Editing a minibinder against the bacterial protein FDZ69_08450

The binder covers one face of a helix in the bacterial UPF0102 protein FDZ69_08450, together with neighboring strands and loops. This surface offers arginines at one end of the helix, a tryptophan toward the other, and a largely nonpolar patch where helix meets strand. All structures and binding effects described here come from computation, not measurement, and may be mistaken.

Target sequence: MTEARLSLGRLGEDLAVRHLEQRGFTILARNHRTPVGELDIVARDRSHLLFIEVKTRRSTAFGVPAEAVGARKQRQIVRAAQWYLASRRFPDLQPRFDVIAVIAGRGEPAVTHIANAFGL

Starting binder, 68 residues: MSREERRRAFREVRRAAKRIAREGGGLSEEELRELFFREILPLIEEKFDNISLQFKYFRELYRLLRER

Predicted complex (target, then binder):
């Protein structure tokens, strides 16, 4: 159970990173821990600093939005992003909060990138 | 939130941040960061529900702590 769940999460994260790299984003951090929360992926392009939450599941089960991030989790991610930025300088980059939803079923994985998933 | 309401709210939080900057003169950078996140960040979250504004004001106010 725990090993299979950890493997699914790692697969989802790896697929998300591949998706981002194929589209020209630079990965700055993965699984970044702070005293106030964790960040799955931090990435950038020319104009944005992306804080990306990865959600992975095995099916497209009806009735549950894959991309939804609850208010408590959003607050945790925002706090962790503030901590990340407190000791770093990205003067030309606009912060953005994205979700990458990964469905890792029996066939080809489906990767959906939701820009500005929360925050505005 | 109107422009006037935003300015008023920001001044309130800025006043609190300045007090922390004055009172934290003997603290390490890490200790000041932890104090700022404990005391100021919740005020920003309370006063502004727009995440872009929270980021903008957080960065501005945190700069005040580093320039003390």
């Amino acid at each position: 159970m725990t090993e299979a769940r950890l493997s699914l999460g790692r697969l989802g994260e790896d697929l998300a990173v591949r998706h981002l790299e194929q589209r020209g984003f630079t990965i700055l951090a993965r699984n970044h821990r702070t005293p106030v929360g964790e960040l799955d992926i931090v990435a950038r392009d020319r104009s944005h600093l992306l804080f990306i939450e990865v959600k992975t599941r095995r099916s497209t089960a009806f009735g549950v939005p894959a991309e939804a991030v609850g208010a408590r989790k959003q607050r945790q991610i925002v706090r962790a992003a503030q901590w990340y930025l407190a000791s770093r300088r990205f003067p030309d980059l606009q912060p953005r909060f994205d979700v990458i939803a990964v469905i890792a079923g029996r066939g080809e994985p489906a990767v959906t990138h939701i820009a500005n998933a929360f925050g505005l | 939130m109107s422009r006037e309401e935003r300015r008023r709210a920001f001044r309130e939080v800025r006043r609190a941040a300045k007090r922390i900057a004055r009172e934290g003169g003997g603290l390490s950078e890490e200790e000041l960061r932890e104090l700022f996140f404990r005391e100021i960040l919740p005020l920003i979250e309370e006063k502004f529900d727009n995440i872009s504004l929270q980021f903008k004001y957080f960065r501005e106010l945190y700069r005040l702590l580093r320039e003390r």

The binder's second helix lies against target Arg75, Arg79 and Trp83. Its third covers the nonpolar patch, which includes target Val78, Ala81, Leu85, Pro95 and Phe97. Each round edits the best design so far, called the parent, and is judged against it. Edits always refer to binder residues.

Round 1. The edits p.Ile51Ala+p.Ser52Gly fall in the third helix, where Ile51 rests on target Val78 and Gly119, and Ser52 grazes target Gly119 and Leu120. The pair is instructive because it is predicted to impair binding. Both new residues only skim the target, although binder Arg59 gains contact with target Leu85. Lost nonpolar bulk is a likely cause, and glycine may also loosen the helix.

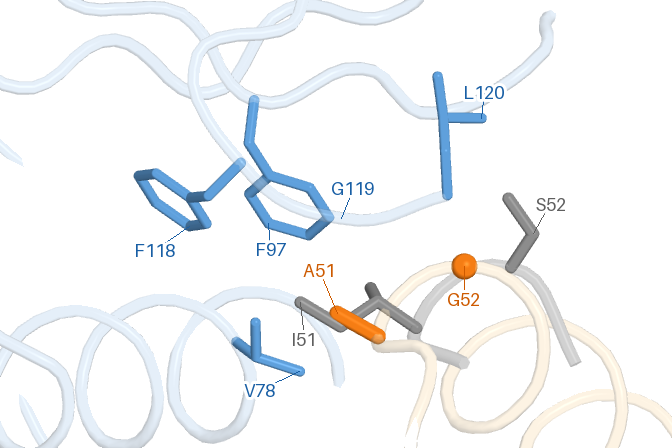
The p.Ile51Ala+p.Ser52Gly site near target Val78, Gly119 and Leu120, with old side chains gray, new ones orange and target residues blue. Throughout, dashed lines are the polar contacts of just the one model drawn; a bond that most other predictions lack is treated as absent in the text.

Round 2. In the second helix, p.Arg33Ile replaces an arginine that lies against target Trp83. The variant looks like a worse binder than the parent in the prediction. Ile33 keeps the tryptophan contact and adds target Ala86, while binder Glu45 loses its contact with target Arg75. Perhaps this edge of the interface suits a polar side chain better than a branched, greasy one.

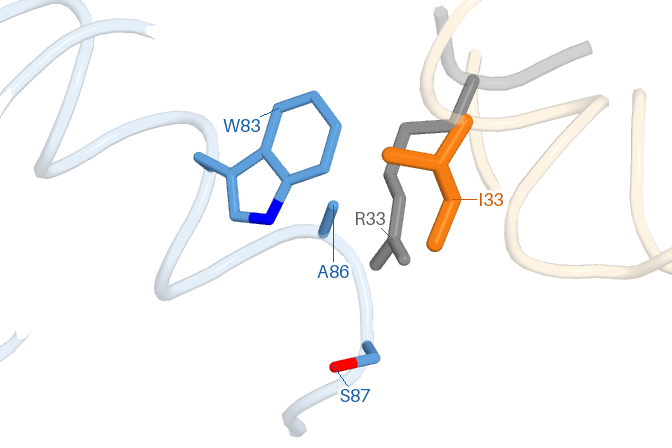
The p.Arg33Ile edit beside target Trp83, Ala86 and Ser87.

Round 3. The edit p.Tyr62Asp removes a third-helix ring that leans on target Ala86. If it goes ahead, the parent is expected to remain the better binder. Asp62 makes no lasting contact, and a new one between binder Arg59 and target Leu85 does not make up the difference. A short, charged side chain probably cannot cover the alanine as a broad ring does.

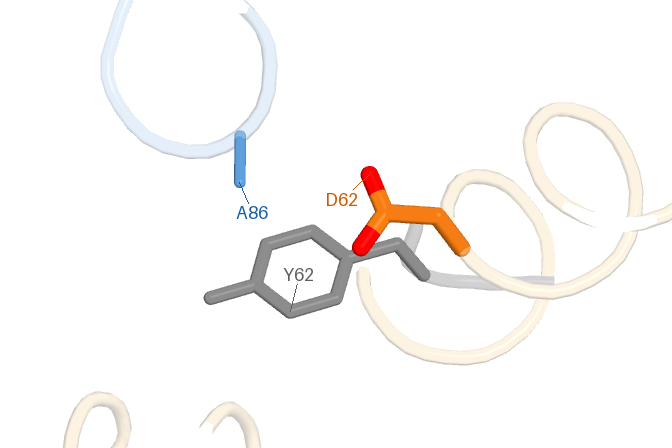
The p.Tyr62Asp edit opposite target Ala86.

Round 4. Both contacting helices change in p.Arg33Tyr+p.Phe37Ala+p.Phe55Asp+p.Phe58Met. Arg33 touches target Trp83, Phe37 meets target Val36, Gln82 and Trp83, Phe55 sits in the nonpolar patch, and Phe58 touches target Gln82. By prediction, this variant may well bind far less tightly than the parent. It cannot be placed reliably on the target, so its contacts are unknown. Burying aspartate in a nonpolar patch is usually costly, as is removing a well-seated ring, but no single edit can be blamed.

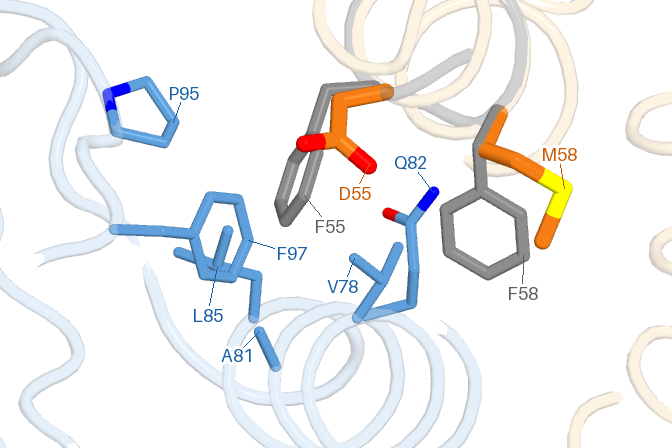
The p.Phe55Asp and p.Phe58Met edits near target Gln82, Leu85 and Phe97, with the variant overlaid on the parent's pose.

Round 5. The pair p.Glu30Gln+p.Leu41Val alters the second helix, where Glu30 has no stable target contact and Leu41 lies against target Arg79. Introduced into this binder, the edits improve predicted binding, and the variant becomes the parent. Gln30 reaches target Trp83, while Val41 only brushes target Arg79 and Gln82. Either the new contact or the reduced bulk beside the arginine could be responsible.

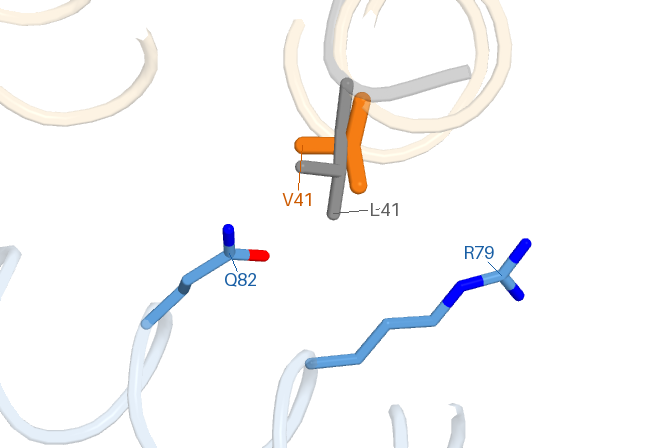
The p.Leu41Val edit next to target Arg79 and Gln82.

Round 6. The new parent is changed by p.Arg33Ile, whose arginine still lies against target Trp83. What follows for computed binding is impairment. Ile33 again touches target Trp83 and Ala86, and binder Phe37 gains target Arg79. The contacts do not explain the loss, but seeing it in both backgrounds suggests that isoleucine itself suits this position poorly.

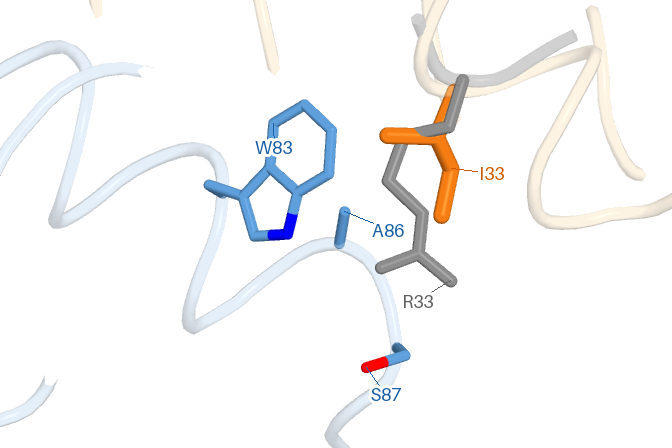
The p.Arg33Ile edit with target Trp83, Ala86 and Ser87.

Round 7. Next comes p.Glu45Ile+p.Arg59Glu. In the second helix, Glu45 touches target Arg75 and forms a salt bridge with target Arg79; in the third, Arg59 grazes target Phe90 and Pro95. The pair merits attention because it severely impairs predicted binding. No dependable arrangement of the complex emerges. Isoleucine cannot make the salt bridge, and the charge reversal at 59 may add to the harm, though their effects are not separated.

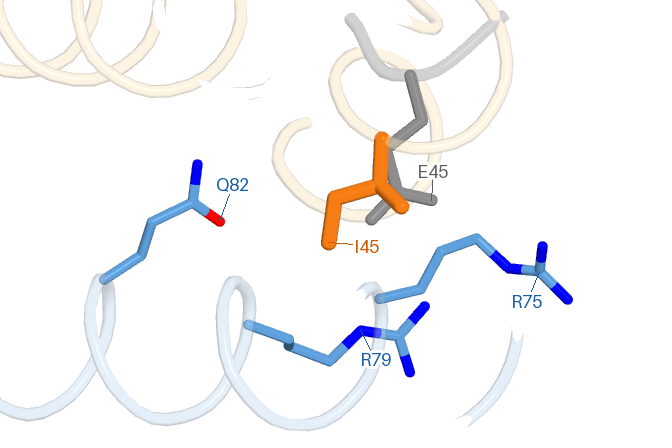
The p.Glu45Ile edit facing target Arg75, Arg79 and Gln82.

Round 8. Now p.Ile51Ala is made alone, trimming a side chain that contacts target Val78, Phe97, Phe118 and Gly119. The modelled variant looks like a weaker binder than the parent. Ala51 retains target Phe97 and Gly119 but loses Val78 and Phe118. With phenylalanine at binder position 55, the larger isoleucine seems to fill this corner better.

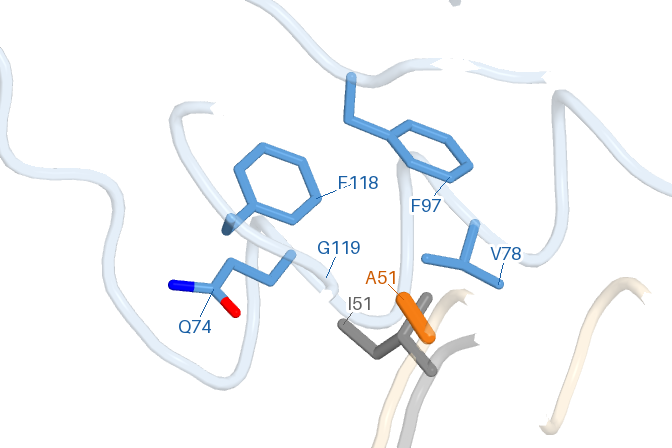
The p.Ile51Ala edit among target Val78, Phe97, Phe118 and Gly119.

Round 9. The edit p.Gln30Glu restores the starting residue where glutamine touches target Trp83. If it goes ahead, the parent is predicted to be roughly matched as a binder, so Gln30 stays. The tryptophan contact disappears at little apparent cost. Since this variant differs from the start only by Val41, the gain in round 5 probably comes from p.Leu41Val.

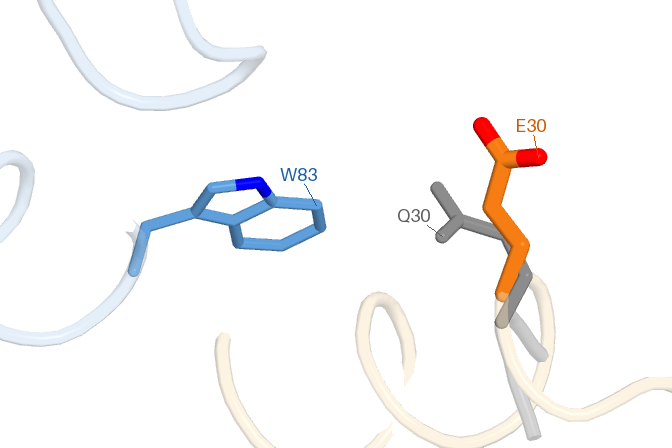
The p.Gln30Glu edit near target Trp83.

Round 10. In p.Arg33Leu+p.Phe37Ile, both old residues touch target Trp83, and Phe37 also meets target Val36 and Gln82. On its own, this variant may well bind less tightly than the parent, according to the model. Leu33 adds target Ala86 and Ile37 adds target Arg79. Binder Glu34 and Arg38 reach the target's Pro35 and Val36 region, including a backbone hydrogen bond, while binder Glu45 loses target Arg75. A wider footprint is evidently not enough, and aliphatic side chains may be poorer partners for the tryptophan.

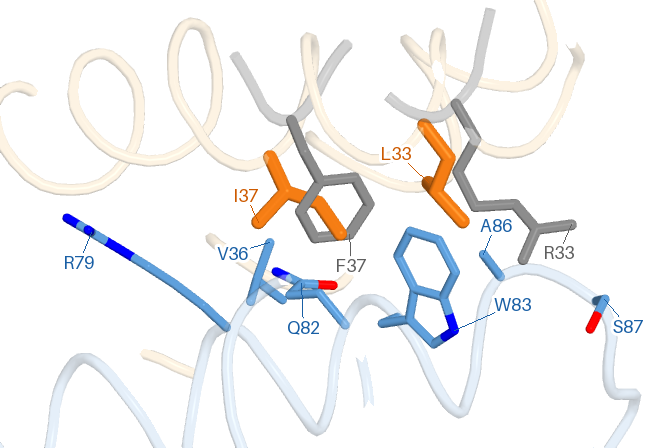
The p.Arg33Leu+p.Phe37Ile edits around target Val36, Gln82, Trp83 and Ala86.

Round 11. The pair p.Pro42Lys+p.Ile51Leu replaces a second-helix proline that skims target Arg79 and the isoleucine on target Val78, Phe97, Phe118 and Gly119. Once introduced, the edits greatly impair predicted binding. Lys42 has no persistent contact, and Leu51 trades target Phe118 for Leu120. These modest shifts hardly explain so large a loss. Removing proline may reshape the helix, and lysine brings positive charge near the target's arginines.

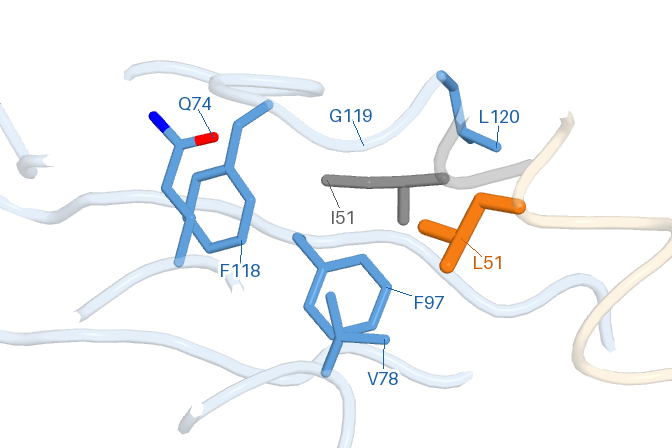
The p.Ile51Leu edit near target Val78, Phe97, Phe118 and Leu120.

Round 12. The binder is changed by p.Phe37Tyr+p.Glu45Phe+p.Asn50Gln+p.Gln54Asn. Phe37 sits on target Val36, Gln82 and Trp83, and Glu45 engages target Arg75 and Arg79. Asn50, in a loop, has no steady partner, while third-helix Gln54 grazes target Val78 and Gln82. The predicted consequence is a large impairment, and the binder's position becomes uncertain. As in round 7, the salt-bridging glutamate is gone, making it a suspect, although the other edits may contribute.

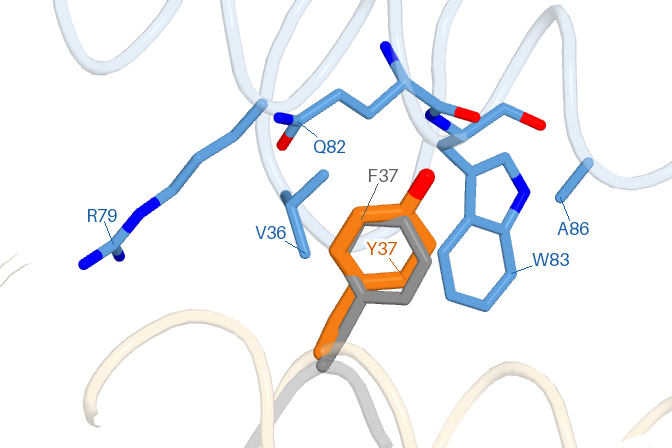
The p.Phe37Tyr edit near target Val36, Gln82 and Trp83, with the variant overlaid on the parent's pose.

Round 13. In p.Arg33Asp+p.Ile51Ala+p.Phe55Met+p.Tyr62Ile, Arg33 starts out on target Trp83, Ile51 and Phe55 on the nonpolar patch, and Tyr62 on target Ala86. The set is worth a look because it improves predicted binding, and all four edits pass to the new parent. Met55 keeps the ring's partners, target Ala81, Gln82, Leu85, Pro95 and Phe97. Ala51 holds target Phe97 and Gly119, Asp33 just brushes the tryptophan, and Ile62 has no steady contact. Binder Arg59 now hydrogen-bonds to the backbone of target Phe90 and Leu93, binder Val41 gains target Arg79, and binder Glu34 leaves target Trp83. Smaller residues at 51 and 55 might together let the helix settle differently, which would reconcile this with round 8, but no edit can claim the gain alone.

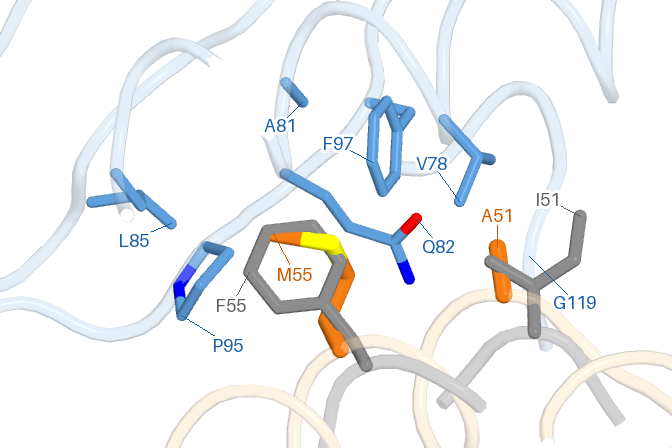
The p.Ile51Ala and p.Phe55Met edits against target Val78, Leu85, Pro95 and Phe97.

Round 14. The set p.Phe37Gly+p.Pro42Met+p.Glu45Gly+p.Met55Tyr alters Phe37 on target Gln82 and Trp83, Pro42 and Glu45 by target Arg79, and Met55 in the nonpolar patch. Computationally, the variant looks like a far worse binder than the parent. The model offers no trustworthy placement. The glycines remove a ring and the salt bridge and may destabilize the second helix, while tyrosine may crowd the patch.

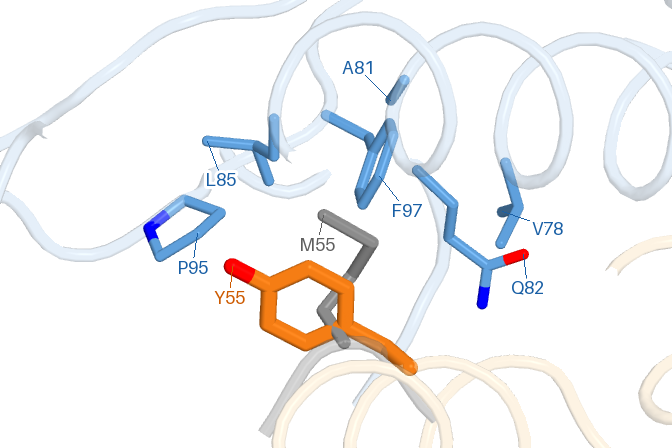
The p.Met55Tyr edit among target Ala81, Leu85, Pro95 and Phe97.

Round 15. In p.Glu4Arg+p.Phe37Ile+p.Glu39Phe+p.Ala51Pro, the glutamates of the first and second helices have no steady target contact. Phe37 touches target Gln82 and Trp83, and Ala51 touches target Phe97 and Gly119. If these edits go ahead, the parent is expected to be the better binder by far. The variant's binding mode is unresolved. Proline could distort the start of the third helix, and the ring at 37 is again missing, but the causes cannot be separated.

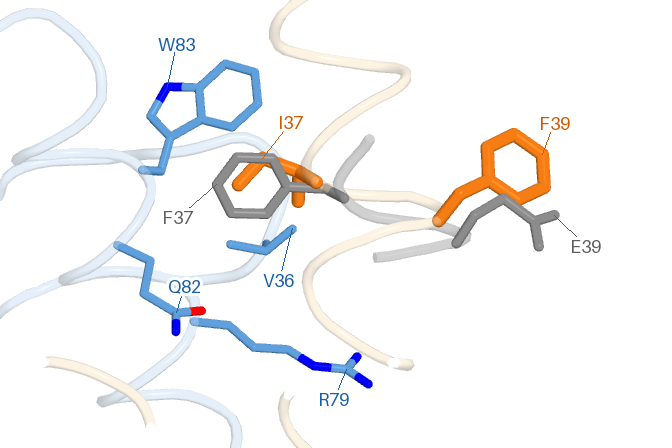
The p.Phe37Ile and p.Glu39Phe edits, shown with target Val36, Arg79, Gln82 and Trp83.

Round 16. The edit p.Ile62Tyr restores the starting residue where isoleucine makes no lasting contact. Taken alone, it may well give tighter modelled binding than the parent, and it is carried forward. Tyr62 covers target Ala86 again, and binder Asp33 settles against target Trp83. Binder Val41 loses target Arg79, and binder Arg66 gives up both a hydrogen bond to the target's Ala86 backbone and an unfavorable closeness to target Arg89. As in round 3, the ring's reach seems useful, so round 13 probably gained despite Ile62.

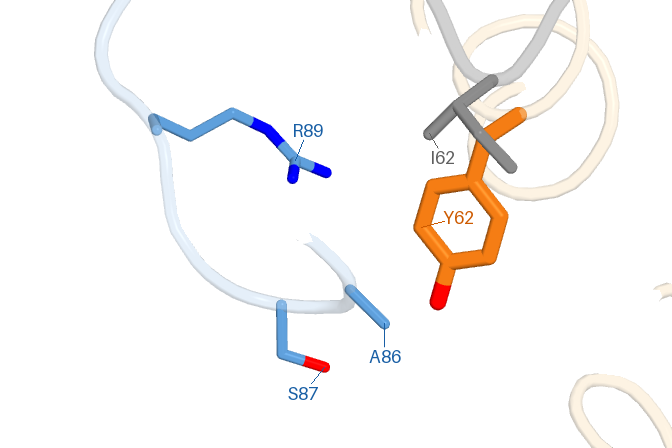
The p.Ile62Tyr edit near target Ala86, Ser87 and Arg89.

Round 17. The binder is changed by p.Phe58Leu+p.Arg59Lys. Phe58 touches target Gln82, while Arg59 lies on target Leu85 and Pro95 and hydrogen-bonds to the backbone of target Phe90 and Leu93. What follows for predicted binding is severe impairment. The binder adopts a different pose, with Leu58 on target Arg79 and Lys59 on target Trp83. Lysine keeps the charge but may not reproduce arginine's broad hydrogen bonding, and losing the ring could matter too.

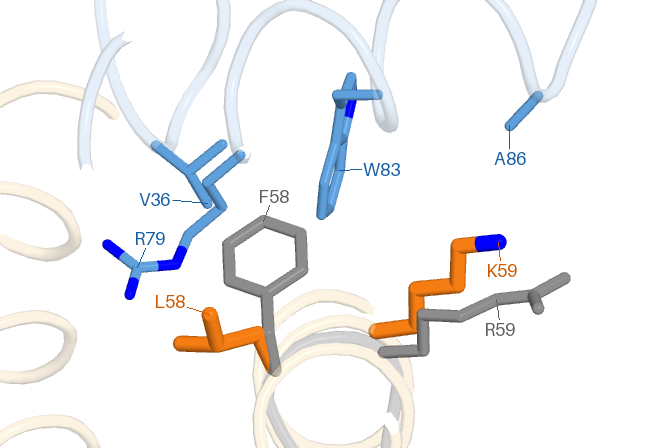
The p.Phe58Leu+p.Arg59Lys edits near target Arg79 and Trp83, with the parent overlaid on the variant's pose.

The best design overall comes from round 16 and carries p.Glu30Gln+p.Arg33Asp+p.Leu41Val+p.Ile51Ala+p.Phe55Met relative to the start. It is predicted to bind far better than the starting binder, with a confidently modelled interface.

Final binder: MSREERRRAFREVRRAAKRIAREGGGLSEQELDELFFREIVPLIEEKFDNASLQMKYFRELYRLLRER

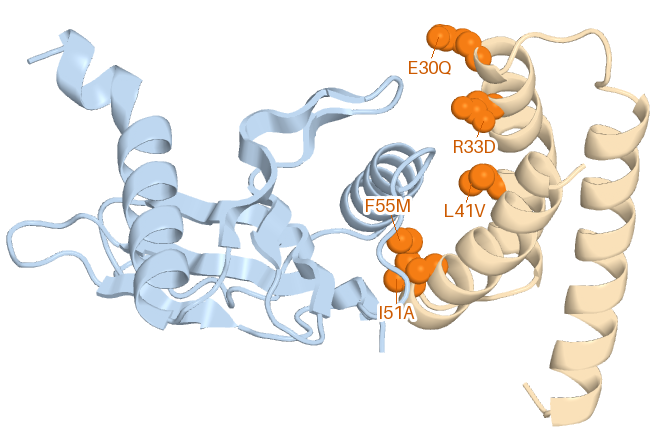
The whole final complex, with the target pale blue, the binder pale orange and side chains that differ from the start as orange spheres.

Against this target, the predictions favor a nonpolar residue at binder position 55, over target Leu85, Pro95 and Phe97. Methionine serves in the best design, alongside Ala51 and a backbone hydrogen bond from binder Ser52 to target Gly119; with Phe55, isoleucine is preferred to alanine at 51. They favor tyrosine at 62 over target Ala86, valine over leucine at 41, and a polar residue at 33 beside target Trp83, while glutamine and glutamate do about equally well at 30.

The predictions also favor keeping binder Glu45 for its salt bridge to target Arg79, Arg59 for the backbone of target Phe90 and Leu93, Phe37 and Phe58 around target Gln82, and Pro42, although these are only ever changed in combinations. They argue against isoleucine at 33, aspartate or isoleucine at 62 and, less certainly, charge in the nonpolar patch or new glycines and prolines in the contacting helices.